Nanobody replacements against a DDE-type integrase from Bacilli

A tryptophan, with its broad, flat indole ring, is the most distinctive residue at this site, where it sits on a β-strand of the target. That target is a DDE-type integrase/transposase/recombinase from Bacilli, possibly just one domain of it, and the binder is a nanobody. Every structure and binding outcome here is a computer prediction, and none is a measurement.

Target sequence: KKFKPGYSLSDHINRKNLIQTEPTKKNKVWSTDITYIPTQQGRDYLSTIMDRYTKKVIAWDLGKRMTVELVQKTLNKAIKSQDYPEAVILHSDQGSQYTSLEYEELLKYYGMTHSFSR

Starting nanobody: QVQLQESGGGLVQPGGSLRLSCAASGSIFRISFFGWYRQDPGKGRELVALIIGGDSTLYAGSVKGRFTISRDNAKNTVYLEMSSLKPEDTAVYYCNAIRKSGLLDQKFFWGQGTQVTVSS

Computed backbone of the complex, before any changes:
Amino acid sequence: KKFKPGYSLSDHINRKNLIQTEPTKKNKVWSTDITYIPTQQGRDYLSTIMDRYTKKVIAWDLGKRMTVELVQKTLNKAIKSQDYPEAVILHSDQGSQYTSLEYEELLKYYGMTHSFSR
Amino acid sequence: QVQLQESGGGLVQPGGSLRLSCAASGSIFRISFFGWYRQDPGKGRELVALIIGGDSTLYAGSVKGRFTISRDNAKNTVYLEMSSLKPEDTAVYYCNAIRKSGLLDQKFFWGQGTQVTVSS
């Protein structure tokens, strides 16, 4: 009988804010977030990644749904645009798109560390 | 609580230029995003441009390279500089502001709109 720990217990305990001080150069800490953008059909979702040192949005995407695919696309764009930097900390809220196994595996693939707010 | 007033619309010929202005007043210090939308009759509002935090800007593909959004904080005014105008740019243009306190707490503010007509 296989047991997989409940994500809610594991997520709560293991998800911490790792940002103690603001970074001193680019491509050390990135923030990502989703903002609702009003449309006639309801809302689009703007996924952004911002460099916390430069304060510039380095990648964004729009989607009709708040999905893991949307935030994965945004992350891939950011990584490529900055020429594959190493050891970046990604800071996000604990939305299901960011806590999903698929998203965590992509961060691991890029050698990134995941920091959480809330 | 936030009031937005657009101006600057009008009739121009193809290839012409206009500058739209949006004067903002009220509780504007908490605004996360300012933007411009446009709407053709019988269609939904489409995003044209946003000012995203940290001086980043976002443009619809159809206007990139031709339109520029900017903000004058001293005047609490957002601008849309439009150049190389095409008949397809004909629409009512709306200024928009978004106050975001969290993912589930976003408020939207709209102006009344200003008509832009591009025709010969």
């Amino acid at each position: 009988k296989k047991f997989k720990p409940g994500y809610s217990l594991s997520d709560h305990i293991n998800r911490k804010n790792l940002i103690q001080t603001e970074p001193t150069k680019k491509n050390k800490v990135w923030s990502t977030d989703i903002t609702y953008i009003p449309t006639q059909q309801g809302r689009d979702y703007l996924s952004t990644i911002m460099d916390r040192y430069t304060k510039k949005v380095i990648a964004w995407d729009l989607g009709k749904r708040m999905t893991v695919e949307l935030v994965q696309k945004t992350l891939n764009k950011a990584i490529k645009s900055q020429d594959y930097p190493e050891a970046v900390i990604l800071h996000s809220d604990q939305g299901s798109q960011y806590t999903s196994l698929e998203y965590e595996e992509l961060l691991k693939y890029y050698g990134m560390t995941h920091s959480f707010s809330r | 609580q936030v009031q937005l007033q657009e101006s600057g619309g009008g009739l121009v010929q193809p290839g012409g230029s206009l500058r739209l202005s949006c004067a903002a007043s009220g509780s504007i210090f908490r605004i996360s995003f300012f933007g411009w939308y446009r709407q053709d009759p019988g269609k939904g509002r489409e995003l044209v441009a946003l000012i995203i935090g940290g001086d980043s800007t976002l443009y619809a593909g159809s206007v990139k390279g031709r339109f520029t959004i900017s903000r004058d904080n001293a005047k609490n005014t957002v601008y849309l500089e439009m150049s190389s105008l095409k008949p397809e740019d004909t629409a009512v243009y709306y200024c928009n502001a978004i106050r975001k306190s969290g993912l589930l707490d976003q408020k939207f503010f709209w102006g009344q709109g200003t008509q832009v007509t591009v025709s010969s």

Residues are numbered sequentially along each chain, with no antibody numbering scheme. The tryptophan is target W60. At the start, the binder's CDR2 loop lies against W60 and V57, while CDR3 covers the target's stretch from D33 to P38, with binder K100 forming a salt bridge to D33. CDR1 touches target T35, and the framework reaches target P38 and Q40. Each mutant is made from, and compared with, the best design so far, called the working design. Replacements always refer to the binder.

Mutant 1. G54H, in CDR2, likely leaves complex formation unaffected. The glycine has no steady contact with the target, and the histidine only grazes target K55. There seems to be room for the ring but little for it to do, and the working design stays as it is.

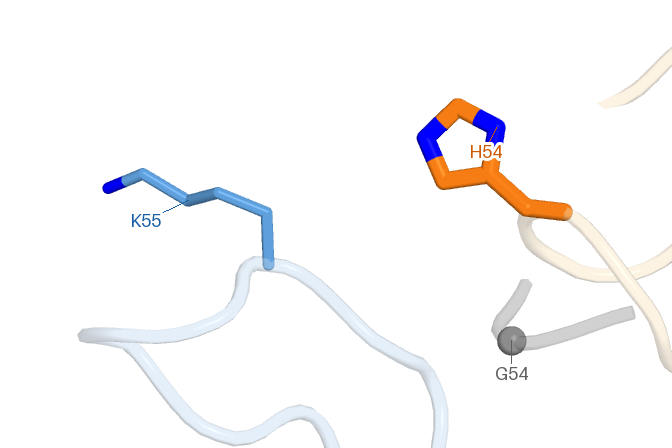
G54H near target K55, with the old binder laid onto the new pose, the old residue in gray, the new side chain in orange and the target in blue. These views use one predicted model apiece and draw its polar contacts as dashes; some don't hold up in repeat predictions, and the text doesn't count them.

Mutant 2. Once S56W is made in CDR2, the binder is predicted to grip the target more loosely than the working design does. The serine both rests against target V57 and hydrogen-bonds to its backbone. Tryptophan keeps the packing but loses the bond, and a new hydrogen bond from binder K100 to target T35 does not make up the difference. The small hydroxyl probably serves better here than a large ring, so serine stays.

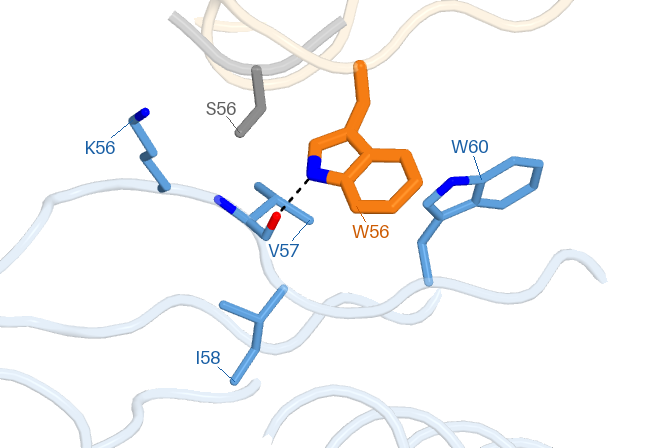
S56W beside target K56, V57, I58 and W60.

Mutant 3. All told, the variant with Q106L and F108N, both in CDR3, is expected to bind more weakly. In the working design, Q106 lies against target T35 and Y36 and hydrogen-bonds to the Y36 backbone, while F108 covers Y36 and P38. The mutant's pose is too uncertain for its contacts to be read. Leucine has no side-chain amide to form that bond and asparagine offers far less nonpolar surface, so either could be responsible. Neither is kept.

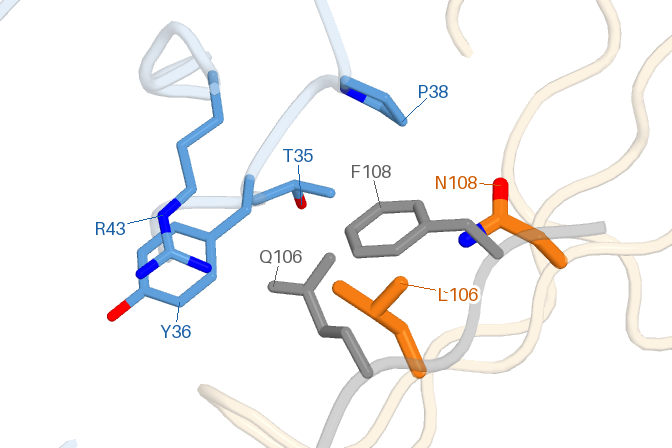
Q106L and F108N with target T35, Y36, P38 and R43.

Mutant 4. L103K with Q106N, again in CDR3, likely makes little difference to complex formation. L103 only brushes target I34 and Y36, whereas the lysine forms a salt bridge with target D93. The shorter N106 still packs on Y36 and bonds to its backbone, but gives up T35. Elsewhere, binder I98 and F108 reach target I37, F108 also meets target R43, and binder K100 loses its bond to the target I34 backbone. Gains and losses may cancel, and the pair is not carried forward.

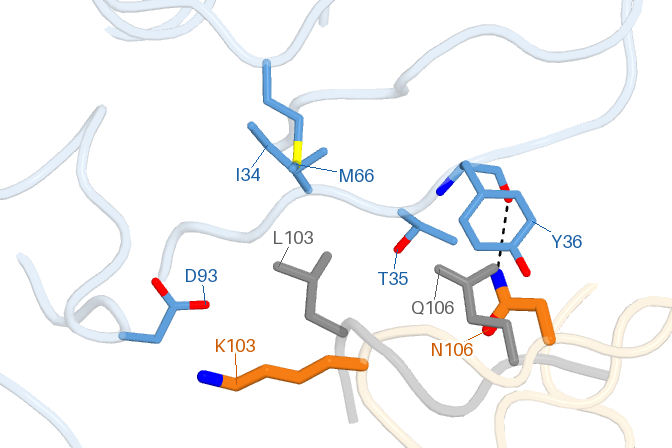
L103K and Q106N with target I34, T35, Y36 and D93.

Mutant 5. With I52L in CDR2, the binder should grip more tightly than the working design, according to the prediction. Isoleucine touches only target V57, but leucine reaches W60 as well. The two are isomers, and leucine's branch, one carbon farther from the backbone, may fit this hydrophobic patch better. Binder G53 also gains a backbone-to-backbone hydrogen bond with V57, and binder I98 and K100 settle against target T35 and D33, respectively, although framework W110 leaves target P38. This mutant becomes the working design.

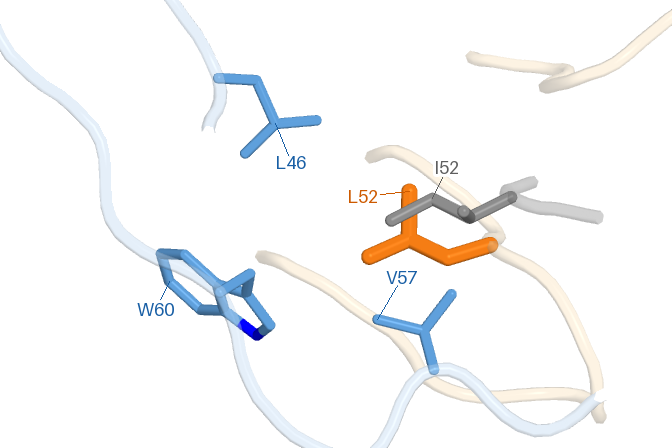
I52L with target L46, V57 and W60.

Mutant 6. The S56T variant is predicted to bind far more strongly. In the current working design, S56 makes only its hydrogen bond to the target V57 backbone. Threonine preserves that bond, packs against V57 and adds a hydrogen bond to target K56. Read alongside S56W, this suggests that the position needs its hydroxyl and benefits from one extra methyl group. T56 is carried forward.

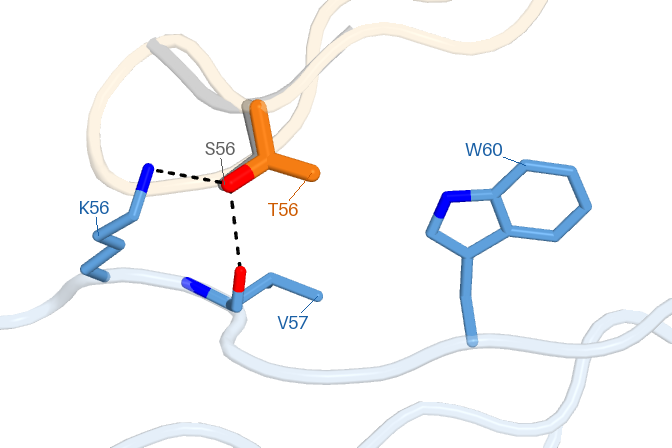
S56T with target K56, V57 and W60.

Mutant 7. L58I, in CDR2, likely leaves complex formation about where it was. Leucine lies against target W60 and L62, while isoleucine keeps W60 and trades L62 for target L46. Binder L52 slips off W60, and framework E46 loses a hydrogen bond to target Q40. One set of hydrophobic contacts seems about as useful as the other, and L58 stays.

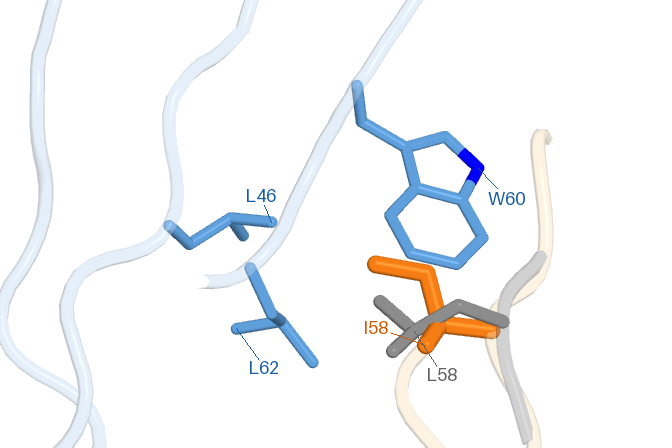
L58I among target L46, W60 and L62.

Mutant 8. Once F33I in CDR1 and G53A in CDR2 are made, the modelled grip is tighter than that of the working design. Binder F33 touches target T35 and L46, and the smaller isoleucine keeps only T35. Alanine retains the glycine's backbone bond with target V57. In the framework, R45 gains a backbone-to-backbone bond with target Q40 as E46 loses its bond to that residue. These contacts do not clearly explain the gain, and neither replacement can be credited alone. Both enter the working design.

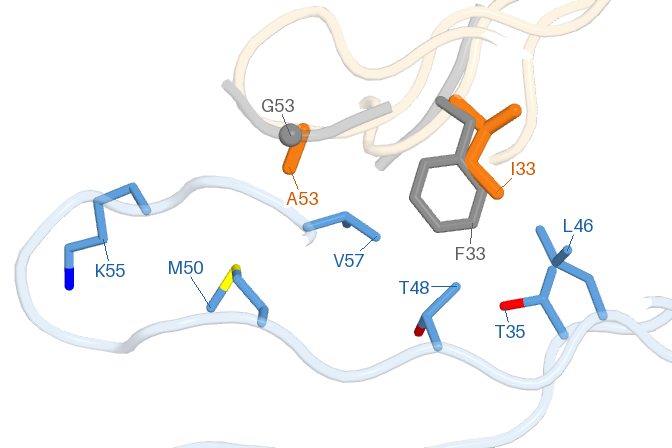
F33I and G53A with target T35, L46, M50 and V57.

Mutant 9. All told, the G54V variant is expected to bind far more weakly. By now, binder G54 makes a backbone-to-backbone hydrogen bond with target K55. Valine packs against K55 instead, and the neighboring A53 loses its backbone bond with target V57. Histidine was tolerated here before either bond had formed, so a side chain is not harmful in itself. Valine's branching next to the backbone may distort the loop as it now lies along the target strand. Glycine stays.

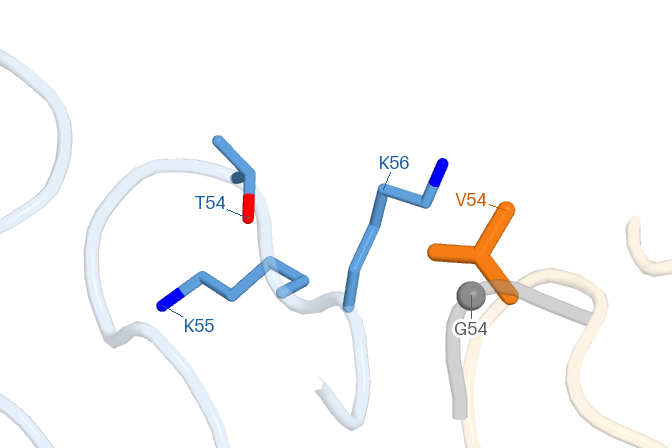
G54V beside target T54, K55 and K56.

Mutant 10. L58I, now paired with G102S in CDR3, likely has no real effect on complex formation. Isoleucine again adds target L46 to the W60 contact, and binder L52 again loses W60. Neither glycine nor serine at 102 holds a steady contact, and binder K100 drops its hydrogen bond to target T35. The result agrees with L58I alone and suggests that the serine matters little. The working design is unchanged.

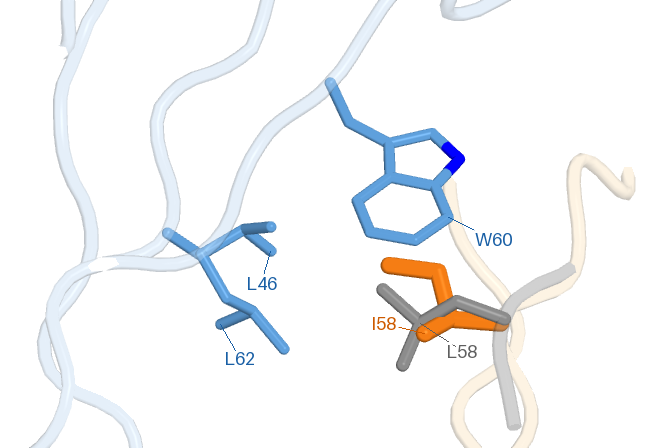
L58I with target L46, W60 and L62.

Mutant 11. With L58Y in CDR2 and I98Q in CDR3, the predicted grip is far looser than the working design's. Tyrosine keeps the leucine's contact with target W60 and adds L62. I98 packs on target T35, whereas glutamine only skims the stretch from T35 to P38. Binder I33 also leaves T35, and binder K100 loses its hydrogen bond to it. Loosening around T35 is a plausible cause, but the bulkier tyrosine cannot be ruled out. Both replacements are dropped.

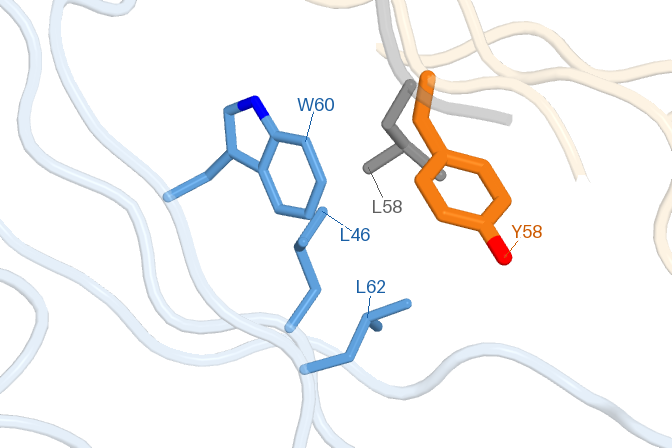
L58Y with target L46, W60 and L62.

Mutant 12. The variant carrying L52H in CDR2 and L104F in CDR3 binds far more weakly in the prediction. L52 touches target L46, V57 and W60, and the more polar histidine keeps only the last two. L104 packs on target Y36, which phenylalanine hardly reaches. Binder T56 gains contact with W60, but binder I33 leaves target T35, and binder A53 and G54 both lose their backbone bonds to the target. Histidine may unseat CDR2 from a patch that suits leucine, though the two effects cannot be separated. Both leucines stay.

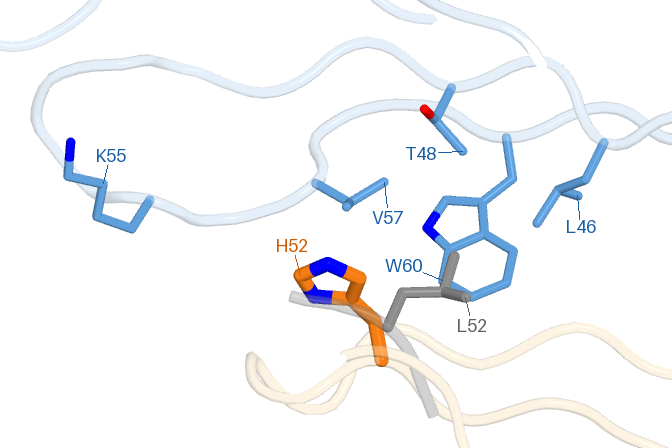
L52H with target L46, K55, V57 and W60.

Mutant 13. T57I, in CDR2, likely neither favors nor disfavors complex formation. Threonine and isoleucine each make only glancing contact with target W60, so this side chain seems peripheral. The backbone bond between binder G54 and target K55 disappears at no evident cost, which suggests that it is dispensable on its own. T57 is retained.

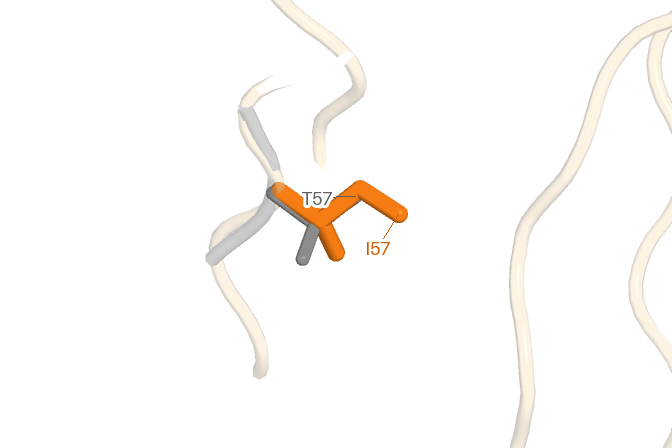
T57I, with no target residue close enough to be drawn.

Mutant 14. Once L103G and F108I are made in CDR3, the binder is expected to grip about as tightly as the working design. L103 now rests against target D93, and glycine leaves only faint contact with D93 and I34. Isoleucine at 108 keeps target P38 but lets go of Y36. A smaller nonpolar residue therefore seems adequate at 108, at least in this pairing. Neither replacement is adopted.

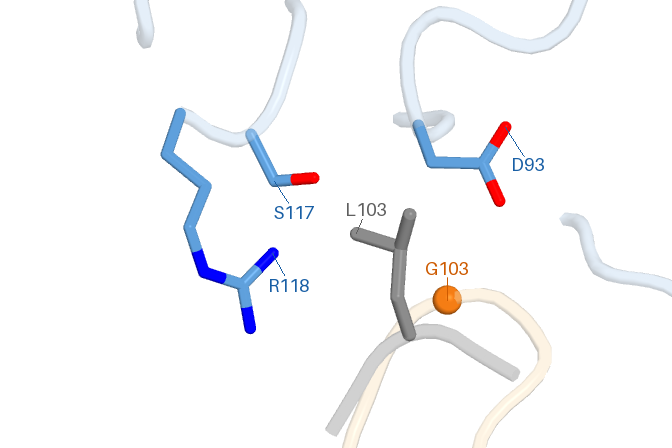
L103G near target D93, S117 and R118.

Mutant 15. All told, the variant with I33Y in CDR1 and A53W in CDR2 is predicted to bind far more weakly. Tyrosine keeps target T35 and adds L46. Tryptophan keeps the backbone bond with target V57 and adds packing on target M50, while framework Y37 loses target I37. Both new side chains touch more of the target, so the contacts offer little explanation. Two large rings may crowd the interface, and the working design keeps its smaller residues.

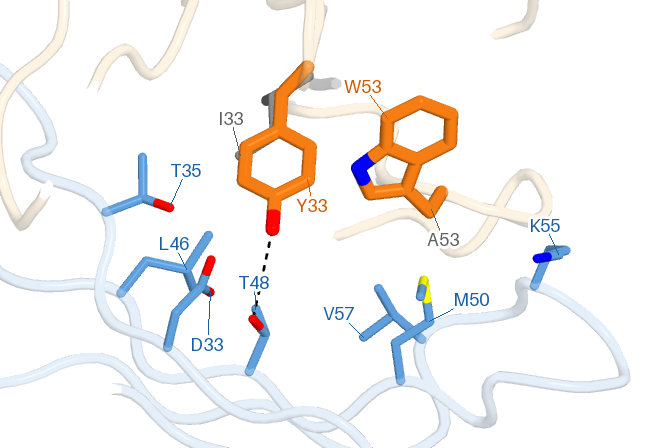
I33Y and A53W with target T35, L46, M50 and V57.

Mutant 16. L103I likely leaves complex formation unaffected. Isoleucine lies against target D93 just as leucine does. Framework L47 picks up target I37, and the bond from binder G54 to target K55 is again lost without evident penalty. The working design stays as it is.

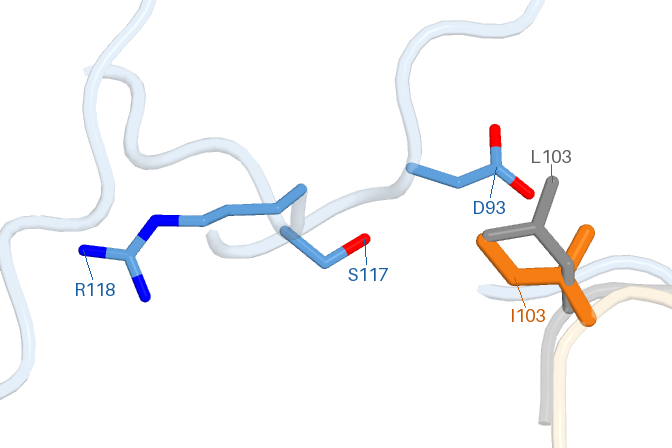
L103I near target D93, S117 and R118.

Mutant 17. With L103V, the computed grip is about as tight as that of the working design. The shorter valine still reaches target D93. A nonpolar side chain probably gains little against a charged carboxylate, and since the mutants with lysine or glycine here also fared about the same, the position appears permissive. L103 stays.

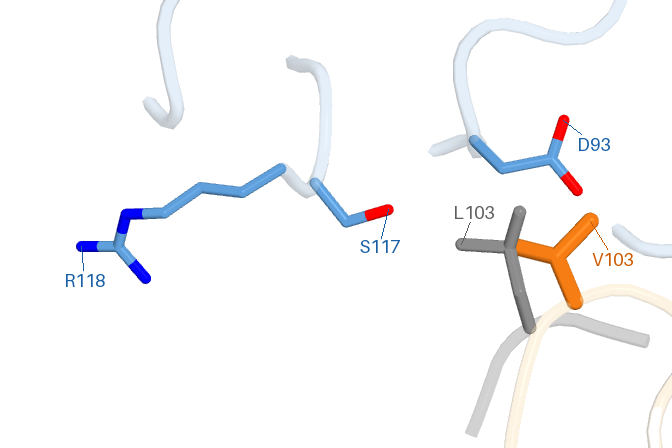
L103V near target D93, S117 and R118.

The best design overall is mutant 8, which carries F33I, I52L, G53A and S56T. It is predicted to bind far more strongly than the starting nanobody, and its interface is modelled with confidence.

Final nanobody: QVQLQESGGGLVQPGGSLRLSCAASGSIFRISIFGWYRQDPGKGRELVALILAGDTTLYAGSVKGRFTISRDNAKNTVYLEMSSLKPEDTAVYYCNAIRKSGLLDQKFFWGQGTQVTVSS

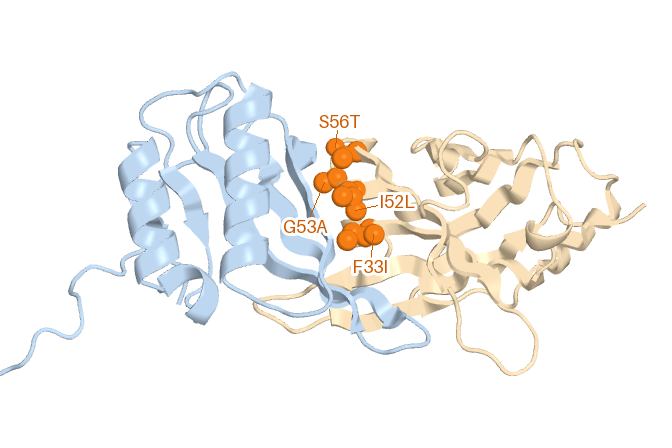
The whole final complex, with the target in pale blue, the binder in pale orange and the side chains that differ from the start as orange spheres.

On the target's L46, V57 and W60 patch, the predictions favor a close-fitting CDR2. The clearest preferences are leucine at binder 52 for hydrophobic packing and threonine at 56, whose hydroxyl bonds to the V57 backbone. Leucine and isoleucine serve equally at 58. Alanine at 53 and glycine at 54 pair their backbones with the target strand, although alanine's benefit is seen only together with isoleucine at 33.

Along target D33 to P38, the favored design has lysine at binder 100 for the D33 salt bridge, isoleucines at 33 and 98 against T35, leucine at 104 against Y36, an amide at 106 for the Y36 backbone, and a nonpolar residue at 108 over P38. Framework Y37 and W110 also cover P38, and the backbones of G44 and R45 hold target Q40. These assignments rest on modelled contacts and paired replacements, so they are less certain. Binder positions 57, 102 and 103 tolerate the changes tried.

The predictions argue against tryptophan at binder 56 and valine at 54. They also disfavor the pairs Q106L with F108N, L58Y with I98Q, L52H with L104F, and I33Y with A53W. Overall, they favor compact side chains that fit the hydrophobic patch while preserving the hydrogen bonds to the target's V57 backbone.